User: The target is a methyltransferase domain-containing protein from Campylobacterales, possibly just one domain: MNLIQFQKTKSRNMAQKDKEKWDKKYNETPRLMKDRTPSPKVVEAIQYTRGKKALEIACGTGRNSIFLAENRFEVEAFDISEVAINHLKKQNIKNLTAIQKDLENFDIEKNSFDLIVQTNYLDRKIFPNLKEALKKDGIIVIETYMNHKENEKPPSNPLFLLKENELKEIFSDFEIIKYDEYFNEKHELYKMRKQAIIAKKL

The starting binder is this nanobody: QVQLQESGGGLVQPGGSLRLSCIASGRTSRSYPIGWFRQVPGKERTFVSGITNYGDRKYYVNSVKGRFTISRDRAKNTVYLQMNSLKPEDTAVYYCAAAVGPSRLDYWGQGTQVTVSS

Predicted structure:
Amino acid sequence: MNLIQFQKTKSRNMAQKDKEKWDKKYNETPRLMKDRTPSPKVVEAIQYTRGKKALEIACGTGRNSIFLAENRFEVEAFDISEVAINHLKKQNIKNLTAIQKDLENFDIEKNSFDLIVQTNYLDRKIFPNLKEALKKDGIIVIETYMNHKENEKPPSNPLFLLKENELKEIFSDFEIIKYDEYFNEKHELYKMRKQAIIAKKL
Amino acid sequence: QVQLQESGGGLVQPGGSLRLSCIASGRTSRSYPIGWFRQVPGKERTFVSGITNYGDRKYYVNSVKGRFTISRDRAKNTVYLQMNSLKPEDTAVYYCAAAVGPSRLDYWGQGTQVTVSS
């Protein structure tokens, strides 16, 4: 087995572990299966969006995707968890297509979306593909965890979270409409710092 | 595709120093945070130190703070780990890896042995 084959095999095993982790978490956590409100950042982002084609990466049970569909977007929503996707499919929303997929090796059609949404997920590998998937003047909204000394449950490897200003650096070739860093809402199990950006492709 | 290659390991006495290098090559190799990890036989790899893509943030596990220094030369596409005041407990195979996702290290070097012994 050469190094390239070993690395590919290792990547597939990590994807299967991620799927199993999230499927178990959804099965064991009834609150994740209940209706949830959209992210305020996603609600704000539609104010800047022209057009109605949306993509959500790591959609979970669909709090943002359902909101977008209710606001007349045509929504494609992807998550690695089969449990979460099946729950979302049961909502039977005709303008929302929910697909179980490993997001790290997933091809996204270029120049196709007016809005891209990603909350509570970080994969640095896919940012170029997300940029290419946006139409000109398309909007991306990202909100996820970052490092901060007051985080109550930081990962053992701090590089798994965003650093200060990282999303601004990644999207420096976009028009930055809004950038914020803040602590998550008090109803979350652990206090964690978030970083959010709303940016327009030029 | 990112490829990583470690070097600079060896045998050193307690209190000695070594400098490890991690040379990265391939597309977007400068886009990722790079971490150093170490592994003793029979145990999992553990985080030692990490550096962001521009080198503006640096991280250390508590057991190495004050003894190890991570740095990055973006022109040479190389990450360094300066290891001072080495202890026998630092004996391990040291790996560099690129931090891609929230729980993923997709690109690894082959490792370099560090042995701290009298």

Where does it sit?

Advisor: Numbering each chain sequentially, without an antibody scheme, it covers the target's Tyr121 to Lys125 and Asn157 to Glu169, with CDR3 also reaching Met14 and Asp18. All structures and binding outcomes here are computed, and none has been checked by experiment.

User: What does G55V/R57M do to the nanobody?

Advisor: In CDR2, Gly55 has no steady contact, while Arg57 lies against the target's Lys163 and forms a salt bridge with Glu164. Computed binding goes up sharply, making this the best design so far. The pose shifts: Val55 meets the target's Glu169 and Ile170, Met57 meets Lys163, Glu166 and Glu169, and the binder's Tyr54 reaches Phe127. Added nonpolar contact probably outweighs the lost salt bridge, though neither mutation can be credited alone.

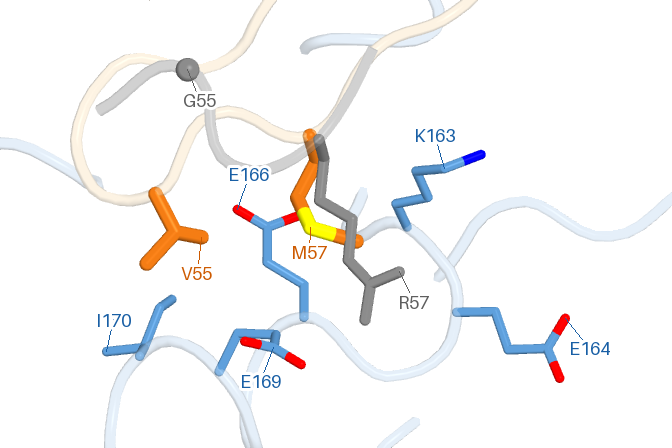
G55V/R57M near target Lys163, Glu166, Glu169 and Ile170, with old side chains gray, new ones orange and target residues blue. In every panel, a dashed line is a polar contact in that particular model; the text follows the consensus of the predictions, so the two can differ.

User: Building on that, what about Y32F/Y59R?

Advisor: Tyr32 in CDR1 rests on the target's Lys125. Tyr59 in CDR2 touches Pro158 and Leu159 and hydrogen-bonds to Asn147 and the Lys163 backbone. The pair is predicted to be very harmful and is dropped. No reliable pose emerges; perhaps arginine replaces the ring poorly beside positively charged Lys163.

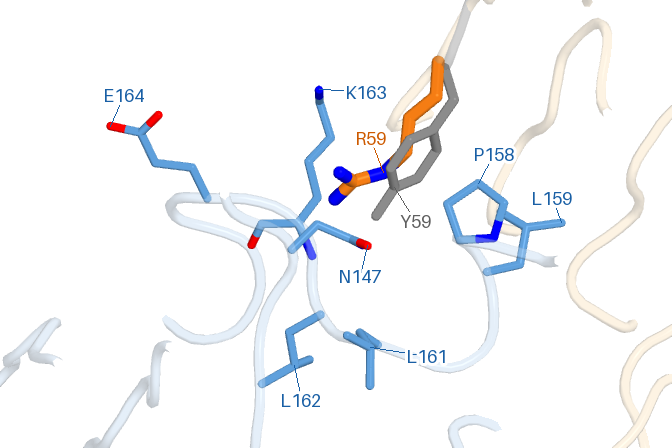
Y59R overlaid on the earlier pose, near target Asn147, Pro158, Leu159 and Lys163.

User: And P33V/T52V?

Advisor: Pro33 in CDR1 contacts the target's Leu159, and Thr52 in CDR2 contacts Arg124. Computed binding goes down steeply, so neither is kept. The placement becomes uncertain. Losing proline's rigidity or threonine's hydroxyl could be responsible.

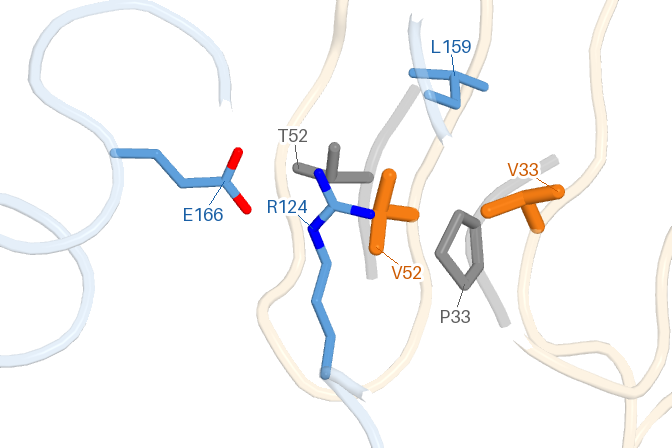
P33V/T52V near target Arg124, Leu159 and Glu166.

User: How does N53S/R104Y fare?

Advisor: Asn53 in CDR2 only grazes the target's Arg124 and Lys125, and Arg104 in CDR3 now leans on Phe160. This mutant is expected to help and becomes the best design so far. Ser53 stays peripheral, but Tyr104 covers the target's Pro155, Phe160 and Leu161, and neighboring Ser103 gains a hydrogen bond to Trp22. A ring plausibly suits that nonpolar patch, although the serine may contribute too.

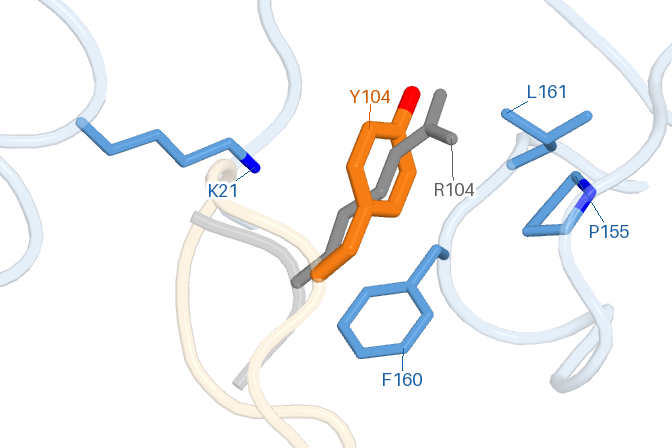
R104Y near target Pro155, Phe160 and Leu161.

User: What happens with R30S/Y32N?

Advisor: Both CDR1 residues touch the target's Lys125, and Arg30 also hydrogen-bonds to its backbone and to Asn129. The change is predicted to be harmless but brings no gain, so it is not adopted. Ser30 loses steady contact, while Asn32 hydrogen-bonds to Lys125 and the binder's Ser31 settles against it, which may compensate.

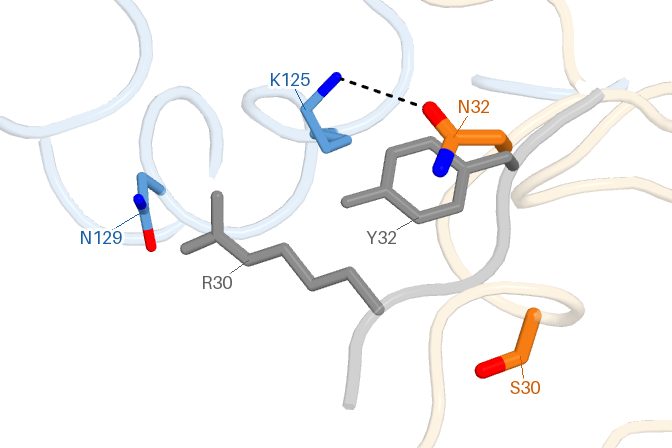
R30S/Y32N near target Lys125 and Asn129.

User: What about P33V/P102L?

Advisor: Pro33 now touches the target's Arg124 and Leu159, and Pro102 in CDR3 sits on Tyr121. This is expected to hurt badly, and both prolines stay. There is no dependable pose to inspect. Two poor mutants share P33V, which casts suspicion on it without isolating it.

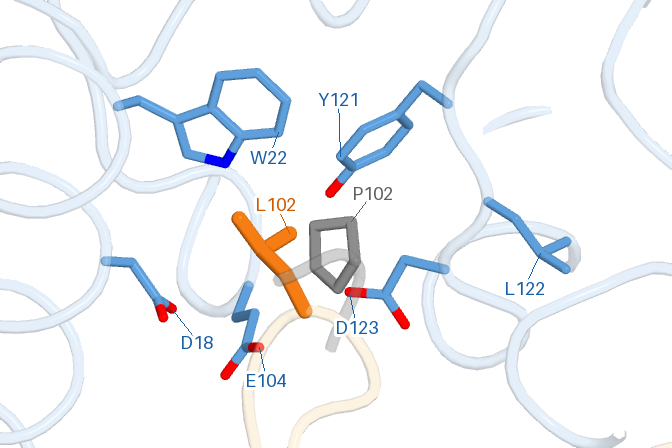
P102L near target Tyr121, Leu122 and Asp123.

User: And V100T/S103N, in CDR3?

Advisor: Val100 contacts the target's Met14, while Ser103 hydrogen-bonds to Asp18, Trp22 and, through the backbone, Lys21. Computed binding goes down a long way, and the mutant is set aside. Thr100 trades Met14 for a backbone hydrogen bond to Lys125, and Asn103 merely touches Asp18. The loss of serine's hydrogen bonds and valine's nonpolar contact may both matter.

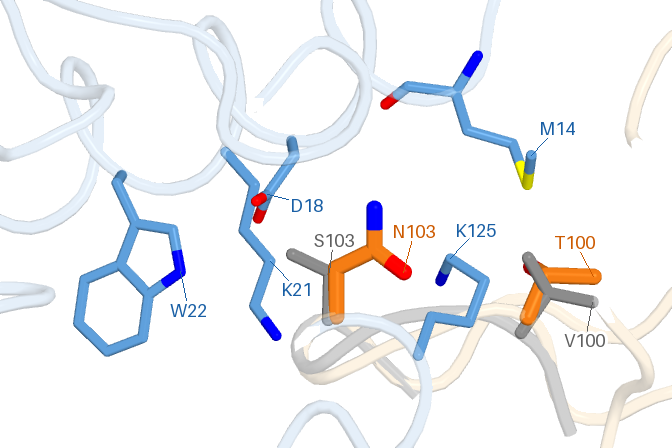
V100T/S103N near target Met14, Asp18, Lys21, Trp22 and Lys125.

User: What does Y32F/T52S do?

Advisor: Tyr32 lies on the target's Lys125, and Thr52 against Arg124 and Glu166. Though each loses just one small group, the pair is predicted to be strongly harmful and is discarded. No convincing pose forms. Both positions have been changed in earlier poor mutants, so either could be the cause.

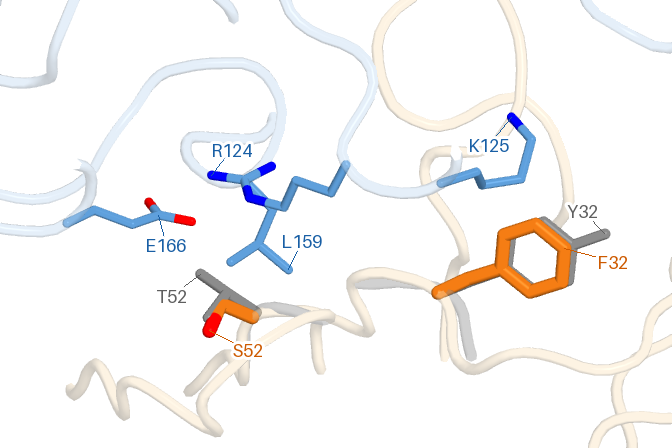
Y32F/T52S overlaid on the earlier pose, near target Arg124, Lys125 and Glu166.

User: How about I34V/Y59F?

Advisor: Ile34 in CDR1 just brushes the target's Leu159. Tyr59 contacts Leu159 and Lys163 and hydrogen-bonds to Asn147. Computed binding goes down, so neither carries forward. Val34 remains marginal, and Phe59 fills the same site without the hydrogen bond, suggesting that the hydroxyl is useful.

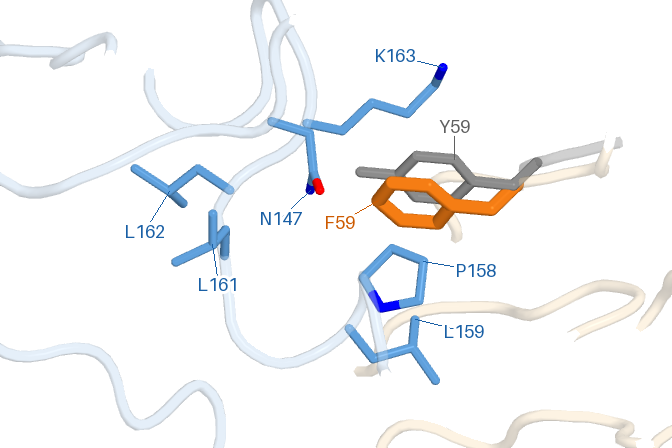
Y59F near target Asn147, Pro158, Leu159 and Lys163.

User: And Y32K/Y54S?

Advisor: Tyr32 touches the target's Lys125. Tyr54 in CDR2 nestles among Phe127, Pro128, Lys131 and Ile170, hydrogen-bonding to Lys131. These mutations are expected to hurt severely and are left out. The model cannot place the binder reliably. Serine is probably too small for that patch, and Lys32 may repel Lys125.

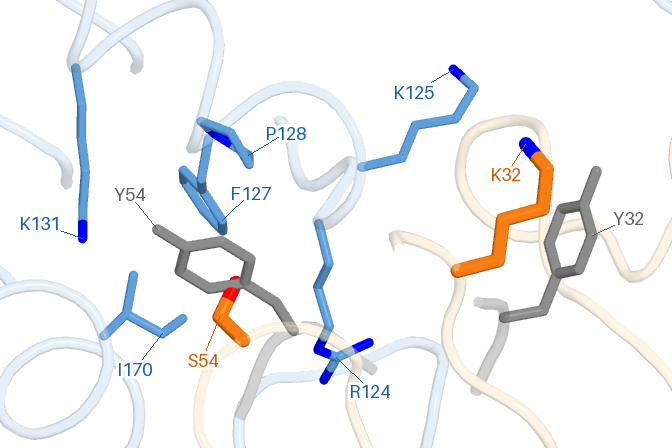
Y32K/Y54S near target Lys125, Phe127, Pro128, Lys131 and Ile170.

User: What about P102L/L105F?

Advisor: In CDR3, Pro102 contacts the target's Tyr121, while Leu105 hardly reaches Met14 and Phe160. Computed binding goes up, and this becomes the best design so far. In a shifted pose, Leu102 touches Tyr121 and Asp123, Phe105 lies against Asn157, Leu159 and Phe160, and the binder's Lys58 gains a backbone hydrogen bond to Lys163. The larger nonpolar side chains likely fill spare room. Leucine's acceptance here also adds to the suspicion of P33V.

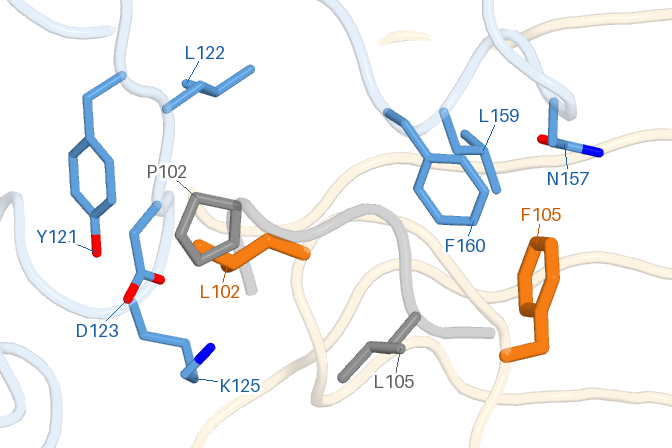
P102L/L105F near target Tyr121, Asp123, Asn157, Leu159 and Phe160.

User: How does Y54K/D106V fare?

Advisor: Tyr54 still occupies the target's patch around Phe127 and Lys131, and Asp106 in CDR3 touches Met14. The prediction is that the pair is very harmful, so it is dropped. No trustworthy pose results. Lysine, like serine, lacks the ring, and it may also repel Lys131, but D106V could share the blame.

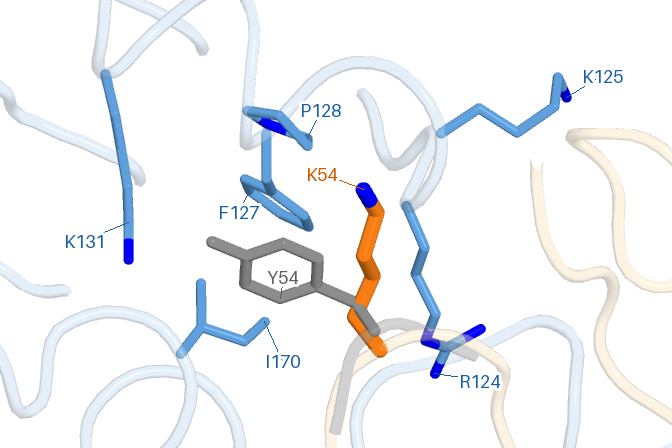
Y54K overlaid on the earlier pose, near target Phe127, Pro128, Lys131 and Ile170.

User: And I34M/Y59G?

Advisor: Ile34 grazes the target's Leu159, whereas Tyr59 spans Pro158, Leu159 and Lys163 and hydrogen-bonds to Asn147. Computed binding goes down heavily, and both originals stay. The pose is unresolved. Glycine removes ring and hydroxyl together, the likelier explanation given the other mutants at 59.

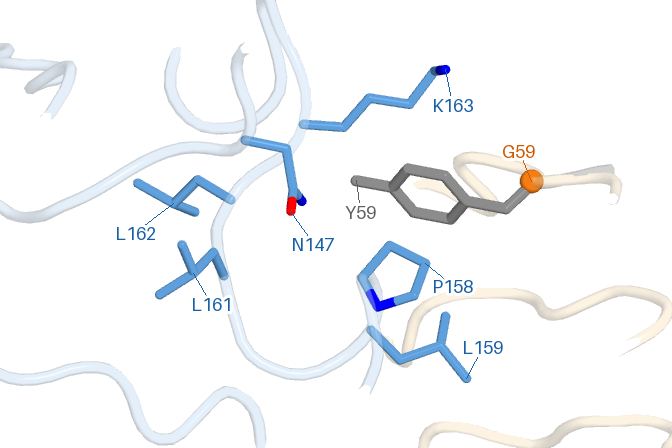
Y59G overlaid on the earlier pose, near target Asn147, Pro158, Leu159 and Lys163.

User: What does S103T/Y104R do?

Advisor: In this pose Ser103 only skims the target's Lys21, Ser156 and Phe160, and Tyr104 rests on Met14. Computed binding is essentially unchanged, so the best design so far stands. Both new residues make only glancing contact, including with Phe160. These positions seem to matter less since the pose shifted.

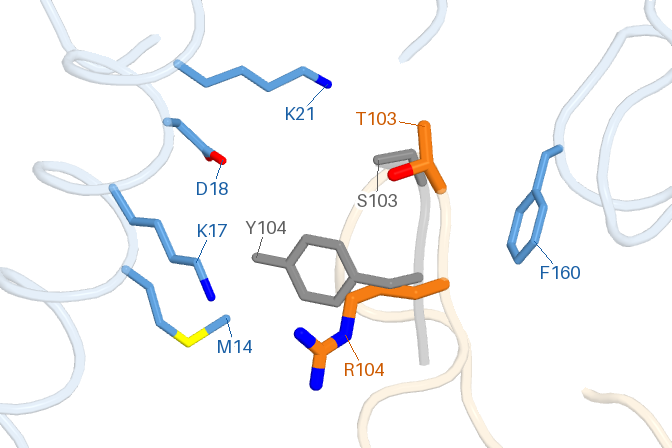
S103T/Y104R near target Met14, Lys21 and Phe160.

User: What about I51F/A99L?

Advisor: Ile51 in CDR2 scarcely touches the target's Leu159, and Ala99 in CDR3 scarcely touches Phe160. Enlarging them is expected to hurt greatly, and the mutant is not kept. Phe51 stays marginal and Leu99 gains contact with Leu159 and Phe160, but the binder's Tyr54 loses Lys131 and Ile170, and Val55 loses Glu166. The bulk may push CDR2 out of position.

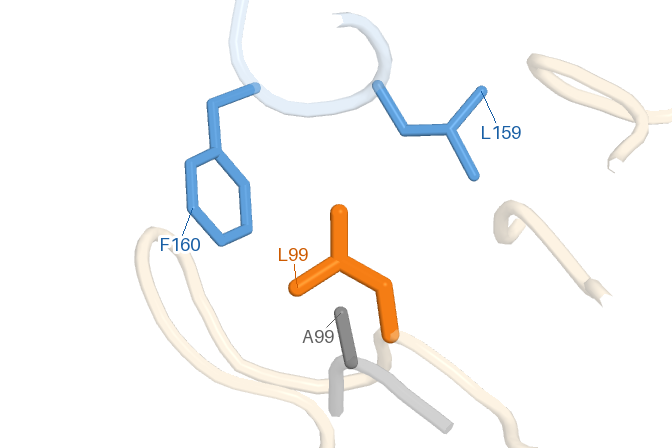
A99L near target Leu159 and Phe160.

User: And R30S/V55M?

Advisor: Arg30 contacts the target's Lys125, and Val55 contacts Glu166, Glu169 and Ile170. The pair is predicted to be harmful and is not adopted. Ser30 has no steady contact, Met55 loses Glu166, and the binder's Tyr54 no longer rests on Lys131. R30S was tolerated alongside Y32N, so methionine may be the poorer fit, though that was a different background.

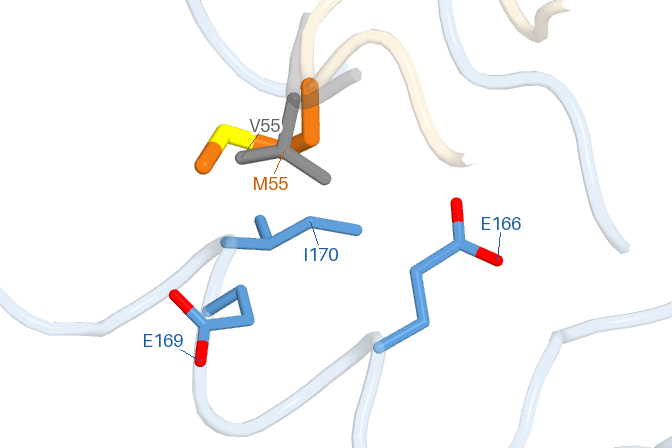
V55M near target Glu166, Glu169 and Ile170.

User: Which design comes out best overall?

Advisor: The one carrying N53S/G55V/R57M/P102L/R104Y/L105F, with a confidently modelled interface and computed binding far above the start: QVQLQESGGGLVQPGGSLRLSCIASGRTSRSYPIGWFRQVPGKERTFVSGITSYVDMKYYVNSVKGRFTISRDRAKNTVYLQMNSLKPEDTAVYYCAAAVGLSYFDYWGQGTQVTVSS

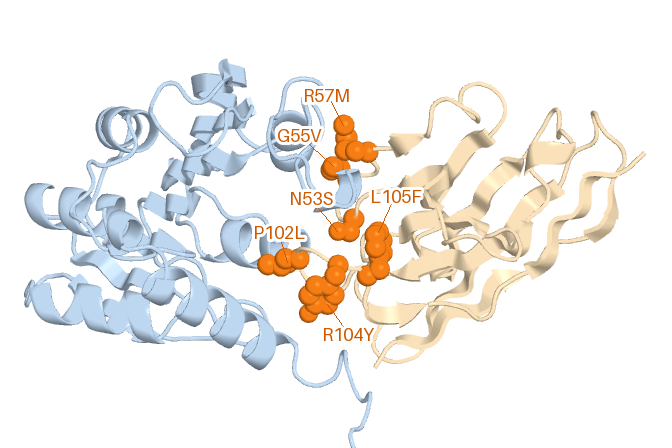
The final complex, target pale blue and binder pale orange, with side chains that differ from the start as orange spheres.

User: So what does this target want from a binder?

Advisor: The predictions favor an interface carried largely by CDR2: Tyr54 against the target's Phe127, Pro128, Lys131 and Ile170, and Tyr59 over Pro158 and Leu159, hydrogen-bonded to Asn147. Between them, they favor compact Val55 and uncharged Met57 along the target's Lys163 to Ile170. In CDR3, they favor nonpolar Leu102 by Tyr121 and aromatic Phe105 by Leu159 and Phe160, while 103 and 104 look more forgiving in the final pose.

Since every mutant changes two residues, individual assignments remain inferences. The predictions favor keeping Pro33 and Thr52, and they argue against replacing either CDR2 tyrosine, putting phenylalanine or lysine at 32, or adding bulk at 51 and 99 together.